The target is a potassium channel protein from Methanosarcinales, possibly a single domain of it: MVDTENNFNPDDHMVLIGFGDVGRRVAGVLHDENVNFIIIDTDHGKLKDSEYNYIIGDGVDEETLKRAGVETAHTVIITLGSDTNAIFSTLVARNLNPHAIMLVRANHQPSIDKIYKAGADYVASLPSTAGQMLTRLTLTEQESEEMILMYEGIMVEKYKVTHRSPLKNKSIIELNLIETTGCSIIGIQEGDTLLTKITPEQKIKENSTLAIVGTEEQIKKFKNRFEHKE

The starting design is an 85-residue minibinder: NDEKEEAIQFFKNLMDYISQRNPGVSEDVKETFQKILEDAEEFDDDFDDLDDLIQFLFFTFFILLIIYNRFGGSSFSSFFRRRRR

Computed backbone of the complex, before any changes:
Amino acid sequence: MVDTENNFNPDDHMVLIGFGDVGRRVAGVLHDENVNFIIIDTDHGKLKDSEYNYIIGDGVDEETLKRAGVETAHTVIITLGSDTNAIFSTLVARNLNPHAIMLVRANHQPSIDKIYKAGADYVASLPSTAGQMLTRLTLTEQESEEMILMYEGIMVEKYKVTHRSPLKNKSIIELNLIETTGCSIIGIQEGDTLLTKITPEQKIKENSTLAIVGTEEQIKKFKNRFEHKE
Amino acid sequence: NDEKEEAIQFFKNLMDYISQRNPGVSEDVKETFQKILEDAEEFDDDFDDLDDLIQFLFFTFFILLIIYNRFGGSSFSSFFRRRRR
């Protein structure tokens, strides 16, 4: 029952399912952006002192979702801590609303495909792109060819700068990579040092390893452009 | 040197990439997300887990795109692969 809302408009609202650590932070952003939204969580203790509109209920329960206005929601955001519940909540929400934009948390990689098949538009997974990329970049002796992180068609790949590379001794701004390739450099490993703050004046050293980001086509373009040629 | 700071810088770089590839991303999205990244960088350990921070940042970026796209009219179809069944 939606009994804590007096100005709730169910036609252009967002529904936030789950009020754990991620959900609470997302609610803060929605609130600061003056978004019309309602929260579903099973734990009244988390919500009782908040100023948010909420329903105490199970995010996989059809009647709970209906009371939150899922049938007419613009966006449904699912941050449940259980992948099983995320899959079922997505299924129920999509059945109620074929048109809403659905953002869904996945806690384990094998669940990602199942959540997409349940009707999610975007799935955020636990193996973080940043954490995995940074870890791989610091393991120079153990780095296989590349750690490829595929999220929504975007890849992160390493690129070794050899002594013959045209990248050697060039600054980031001088290369103008976005315009020429579409890629960006998001990390540079220089021996034992990992650089994550990349200034435009940063020069690329011989024998460094770059973390580059782009689509598959953009990374191909980067590799083709910076292969050494006579 | 905190893994949190390195992850936040990674998202700053990724945000720049996505924003430049998608000209429909409004300046309001960029400014708001930048402020959220700065707050996460300065704020004392509200997140217990780096993965939760990363998930929050991904959700926040797409939520801001949704919010501001209602007024900007840009296409984000390259980020919305599987919308319907």

The binder's third helix lies across a hydrophobic patch of the target formed by V22, V26, V29, I77, L103 and A124, bordered by the charged D21, R25, E33 and R105. Its first helix reaches a second patch around target I154 and I186. All structures and outcomes here are computed, so any effect on binding is a prediction and not a measurement. Swaps are always in the binder, and each design is compared with the current lead, initially the starting design.

What does D51E + F76Y do? Binder D51 rests against target L126, while F76, in the tail, grazes target Y122.

Result: The score is essentially level, and the lead stays. E51 has no lasting contact and Y76 meets target H74, suggesting that neither original contact matters much.

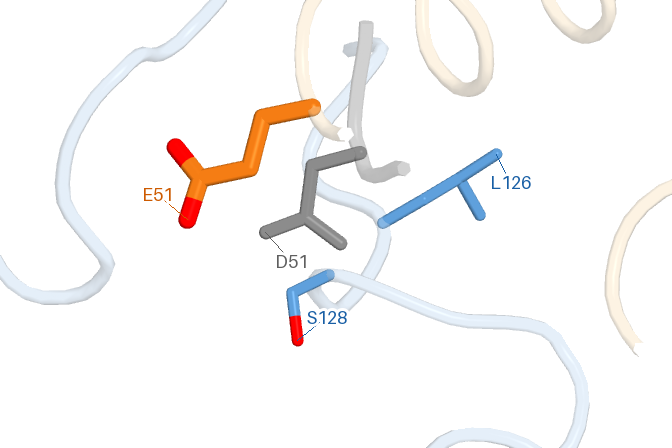
D51E beside target L126 and S128, with the old side chain gray, the new one orange and target residues blue. Dashes in these pictures mark polar contacts in a single prediction; the text counts only contacts that most of the models share.

How does Q9V + F59W fare? Binder Q9 touches target T196 and K197, and F59 nestles among target V22, I77, T79, L103, V104, R105 and A124.

Result: This design is far inferior by the score, and no reliable binding arrangement emerges. Tryptophan may be too bulky for so enclosed a pocket, though Q9V could contribute.

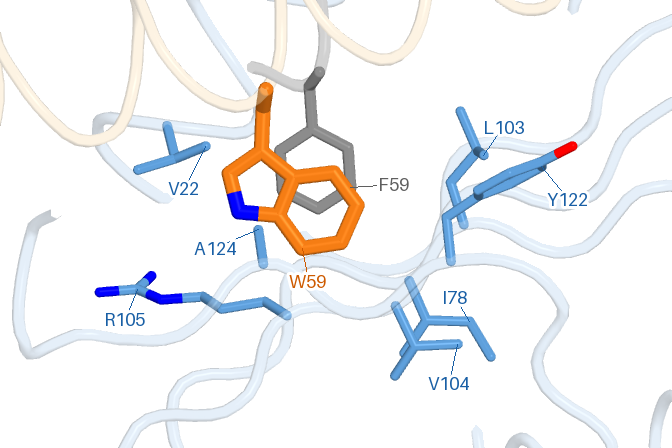
F59W, laid onto the earlier design's pose, among target V22, L103, R105 and A124.

What about D51M + R82H? Binder D51 again starts against target L126, and R82 only brushes target D121.

Result: By the score, little changes, so the lead holds. The binder shifts, and neither new residue keeps a contact. With glutamate and methionine both tolerated, position 51 appears undemanding.

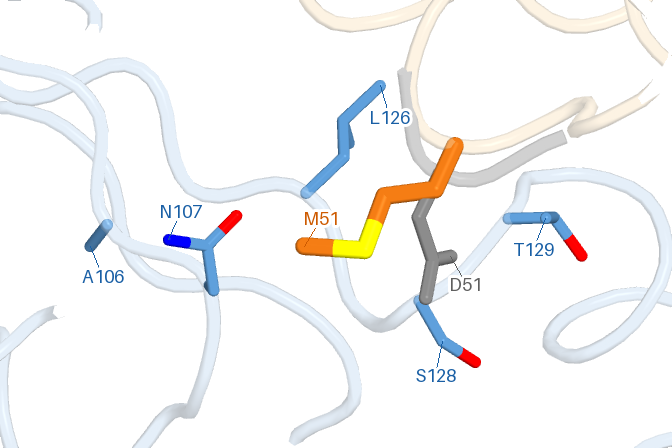
D51M near target L126, S128 and T129.

What follows from Q55E + I63T? Binder Q55 hydrogen-bonds to target R105 and the backbone of A106 and A124, while I63 leans on target I77.

Result: The pair is far inferior by the score, leaving the binder's placement uncertain. Glutamate may bury a charge beside backbone carbonyls, and threonine brings a hydroxyl to a hydrophobic patch. Either could be responsible.

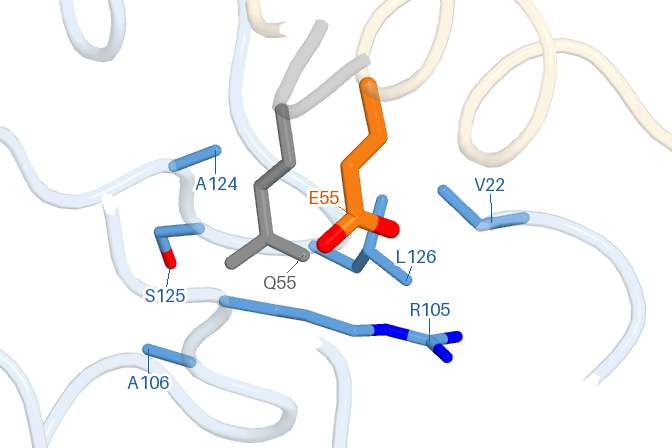
Q55E with target R105, A106 and A124.

How does F62Y + F71R compare? Binder F62 lies against target L103 and Y151, and F71 has no regular partner.

Result: Superior by the score, this design becomes the current lead. Y62 keeps target L103, adds Y122 and M150, and hydrogen-bonds to the M150 backbone. R71 forms a salt bridge and a backbone hydrogen bond with target E33. Both swaps supply polar partners at the edge of the patch, so the gain may be shared.

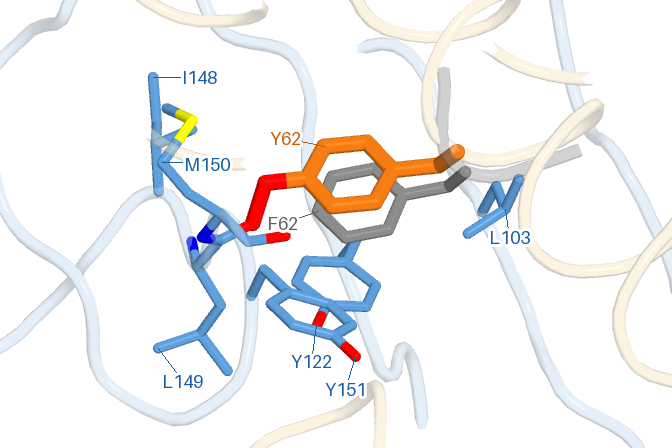
F62Y among target L103, Y122, M150 and Y151.

What happens with I18K + D52N? Binder I18 touches target Y151. D52 contacts target V22 and makes a salt bridge with R105, but sits near the like-charged D21.

Result: It is inferior by the score and is set aside. K18 still meets target Y151, and N52 hydrogen-bonds to target D21 and R105. Losing the salt bridge may cost more than easing the repulsion gains, although lysine may also be a poor substitute for isoleucine.

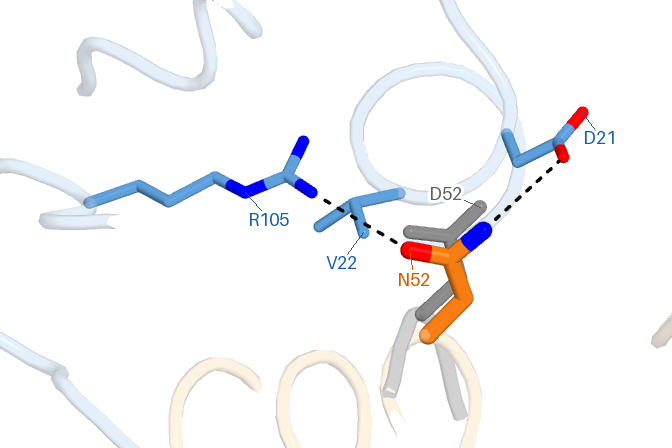
D52N with target D21, V22 and R105.

And L65K + R81V? Binder L65 and R81 make only glancing contact with target Y151 and Y122, respectively.

Result: The design proves far inferior by the score. K65 meets target M147 and V81 meets target Y151, but the binder moves, and its D46 and F47 lose target R25. A charge at 65 might disturb the binder's own packing.

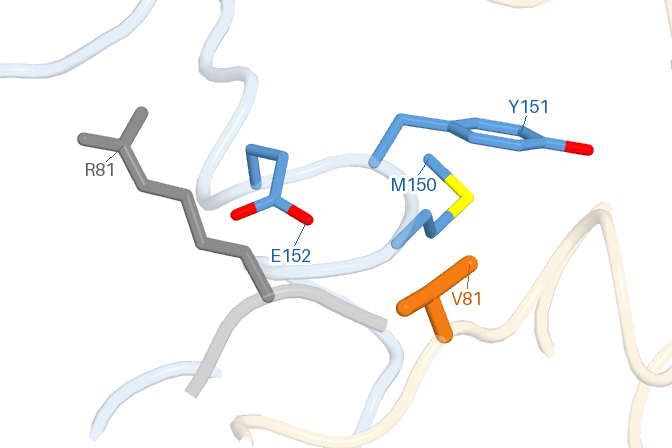
R81V near target M150, Y151 and E152, with the old binder laid onto the new pose.

Where does E6N + F10M land? Binder E6 skims target L194 and T196, while F10 sits against target L134, L137 and I186.

Result: The score is about even, and the lead is unchanged. N6 settles against the same two target residues, and M10 keeps L134 and I186 while adding G187 and T196. A flexible hydrophobic chain can apparently stand in for the ring.

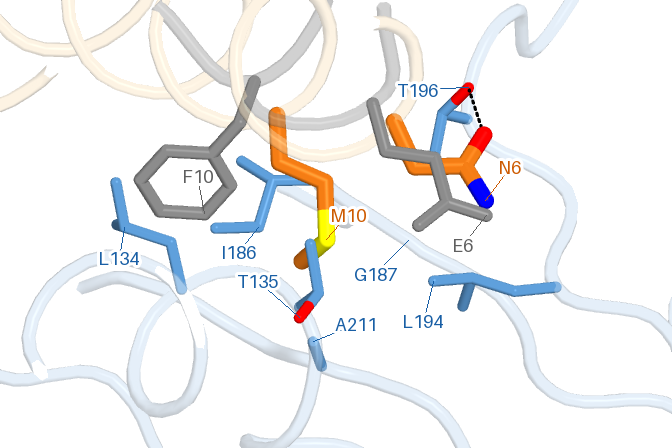
F10M and E6N near target L134, I186, L194 and T196.

What comes of F56N + F79W? Binder F56 covers target R25, V26 and V29, and F79 touches target Y151.

Result: By the score it is far inferior, with no dependable model of the complex. Small, polar asparagine probably cannot cover the two valines as a ring does, but the larger residue at 79 may share the blame.

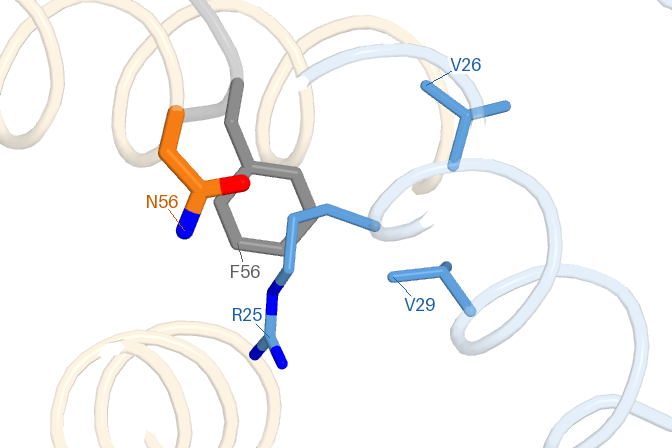
F56N facing target R25, V26 and V29.

How about A7D + F43Y? Binder A7 has no lasting target contact, and F43 rests on target R25.

Result: This one is inferior by the score. Neither new residue holds on to the target, and binder Y62 loses its packing with target M150. Aspartate might unsettle the first helix, though the contacts leave the cause open.

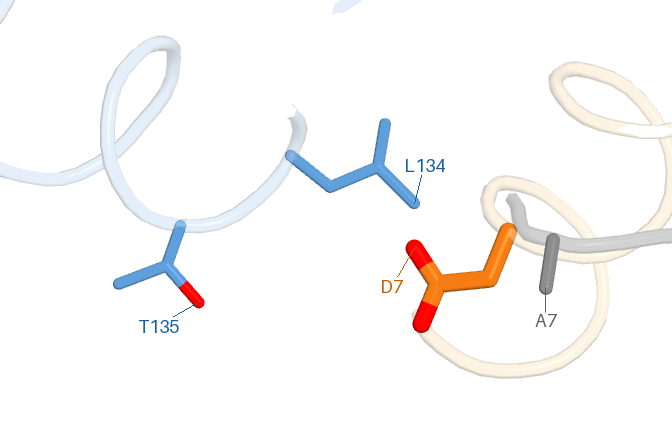
A7D near target L134 and T135.

What is the effect of E3I + R83K? Binder E3 has no consistent partner, while R83 grazes target Y116.

Result: The variant is inferior by the score. I3 finds no partner either, and the K83 backbone hydrogen-bonds to target E152. Binder Y17 loses target I154 and I178, so a loosened first helix is one possible reason.

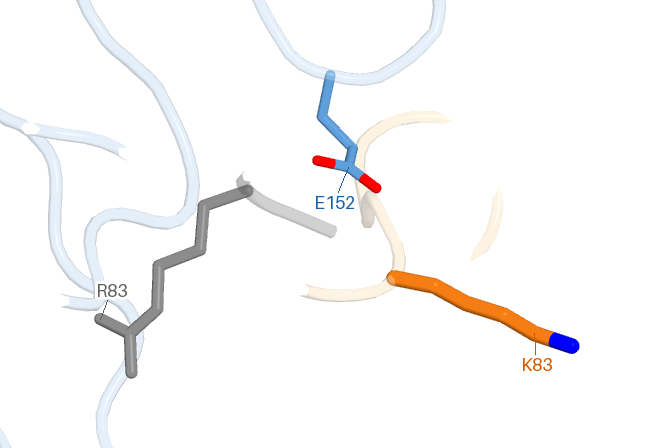
R83K near target E152, with the old binder laid onto the new pose.

What does E6D + F43N bring? Binder E6 lightly touches target L194 and T196, and F43 lies on target R25.

Result: The score hardly moves, and the lead remains. D6 sits against both of those first two target residues, while N43 lets go of R25. The ring at 43 therefore seems dispensable, and losing its contact is unlikely to explain the A7D + F43Y outcome.

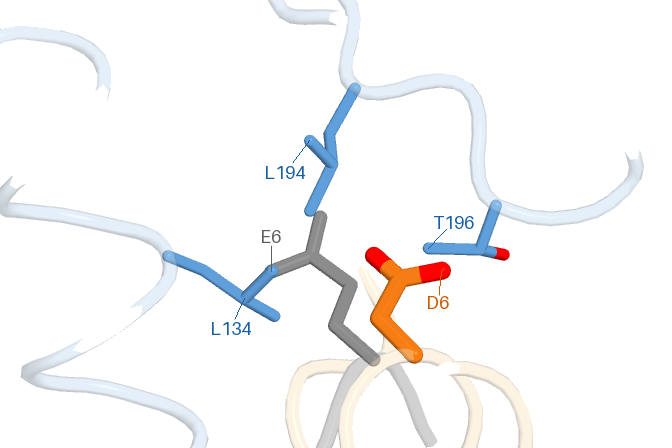
E6D with target L134, L194 and T196.

How does I36V + F58Q turn out? Binder I36 touches target V29, and F58 lies against target I148 and M150.

Result: The design is superior by the score and takes over as the current lead. V36 loses its contact, Q58 turns to target A124, and binder I54 gains target A130. Slimmer side chains may let the third helix seat more comfortably, though neither swap is tested alone.

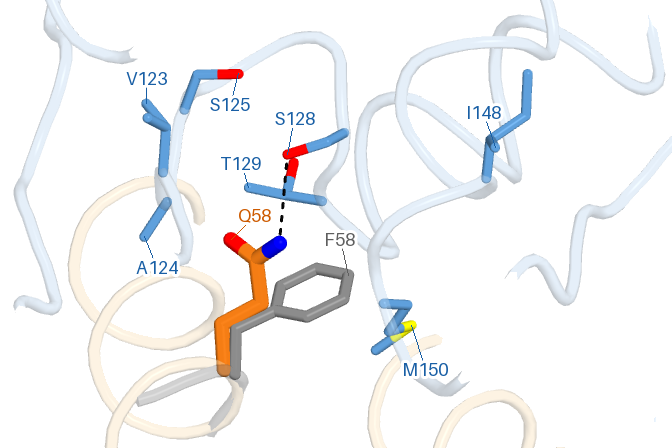
F58Q among target A124, S125, I148 and M150.

What about D46E + F59L? Binder D46 only just reaches target R25, while F59 fills the pocket lined by target V22, V26, I77, T79, L103, V104, R105 and A124.

Result: Superior by the score, it is carried forward as the current lead. E46 makes a salt bridge and a backbone hydrogen bond with target R25. L59 keeps only target L103 and A124, but binder Q58 gains target Y122 and L126, including a hydrogen bond to the L126 backbone. Glutamate's longer reach, room freed by leucine, or both could explain the gain.

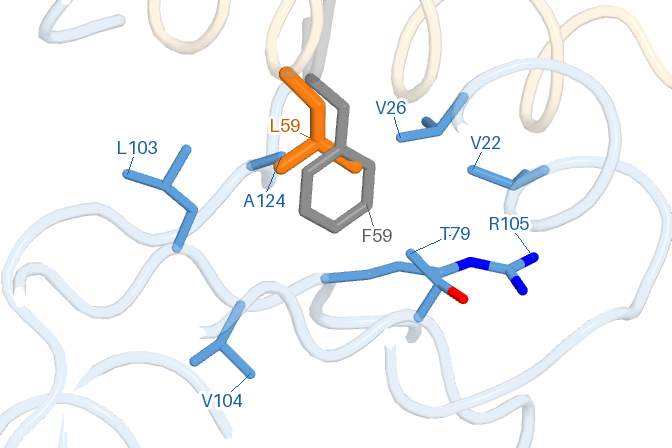
F59L among target V22, V26, L103 and A124.

How does L14E + D52N perform? Binder L14 nestles against target M150, V156 and I186, and D52 pairs with target R105 close to D21.

Result: It comes out far inferior by the score. N52 keeps a hydrogen bond to target R105, but E14 has no stable contact, and binder Q9 and F10 lose contacts too. A charge facing the hydrophobic patch probably dislodges the first helix, perhaps compounding the lost salt bridge.

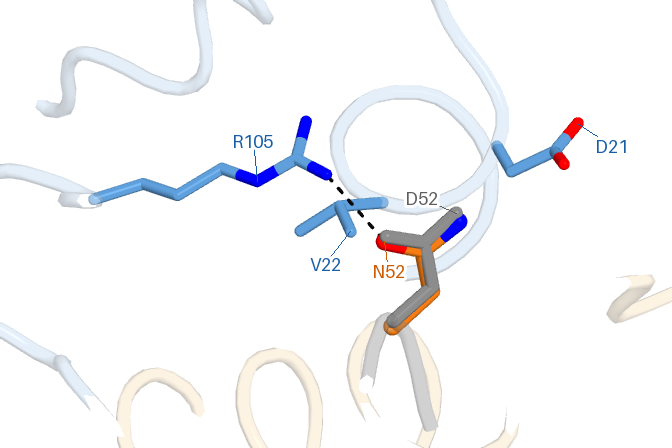
D52N beside target D21, V22 and R105.

What happens with D48E + Q55A? Binder D48 has no regular partner, whereas Q55 hydrogen-bonds to target R105 and the backbone of A106 and A124.

Result: There is no real difference by the score, so the lead stands. E48 stays unengaged, and A55 merely touches target R105. Those hydrogen bonds seem optional here, which suggests that Q55E + I63T suffered from the added charge or the threonine.

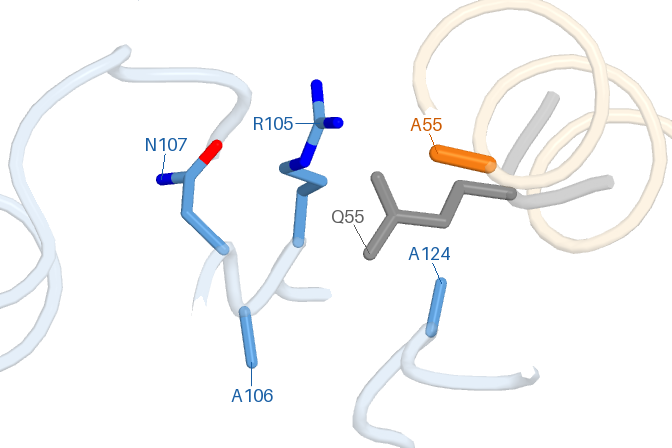
Q55A with target R105, A106 and A124.

What does E3I + Y62W do? Binder E3 has no lasting contact, while Y62 touches target L103, Y122 and M150 and hydrogen-bonds to the M150 backbone.

Result: The pair is inferior by the score. I3 reaches target A130 and M133, and W62 keeps target L103 and Y122 but trades M150 for L149. Hydrogen bonds from binder positions 46, 58 and 62 disappear. The larger ring may be at fault, although E3I has now appeared in two inferior designs.

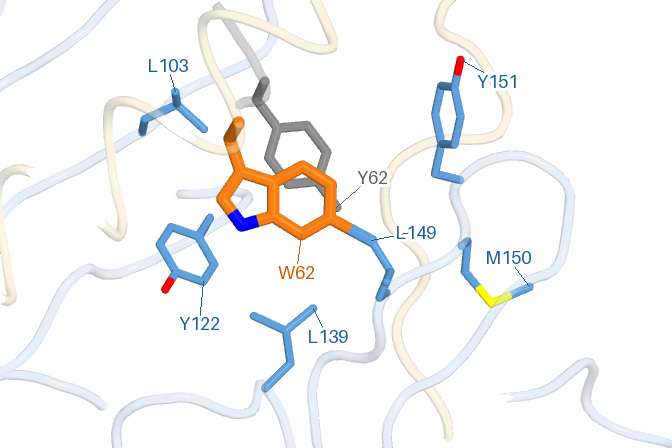
Y62W among target L103, Y122, L149 and M150.

The best design overall carries I36V + D46E + F58Q + F59L + F62Y + F71R. It is far superior to the start by the score, with a confidently predicted interface: NDEKEEAIQFFKNLMDYISQRNPGVSEDVKETFQKVLEDAEEFDDEFDDLDDLIQFLQLTFYILLIIYNRRGGSSFSSFFRRRRR

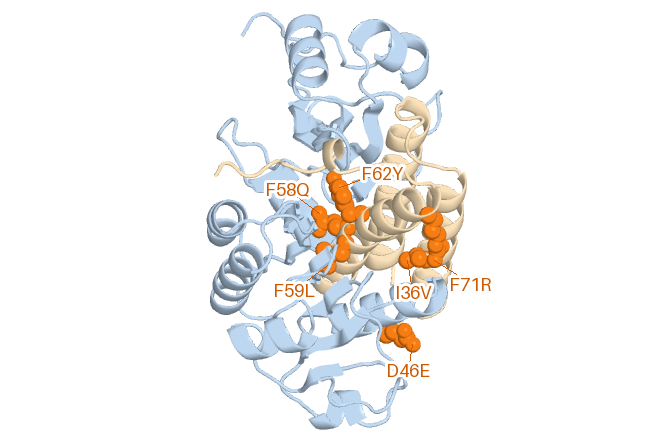
The final complex, with the target pale blue, the binder pale orange and side chains that differ from the start as orange spheres.

The predictions favor a hydrophobic face on the binder's third helix: F56 over target V26 and V29, leucine at 59 against target L103 and A124, and I63 against target I77. On the first helix, they favor hydrophobic residues at 10 and 14 facing target I186, with Y17 lying against target I154 and V213.

Around that core, they favor polar side chains with specific partners: binder E46 with target R25, D52 with R105, R71 with E33, and Q58 and Y62 with the backbone of target L126 and M150. Binder positions 6 and 51 look tolerant, and 55 accepts alanine.

They disfavor designs with tryptophan at 59 or 62, charge at 14, 55 or 65, small polar residues at 56 or 63, asparagine at 52 or isoleucine at 3. Since the swaps come in pairs, each of these warnings remains an inference.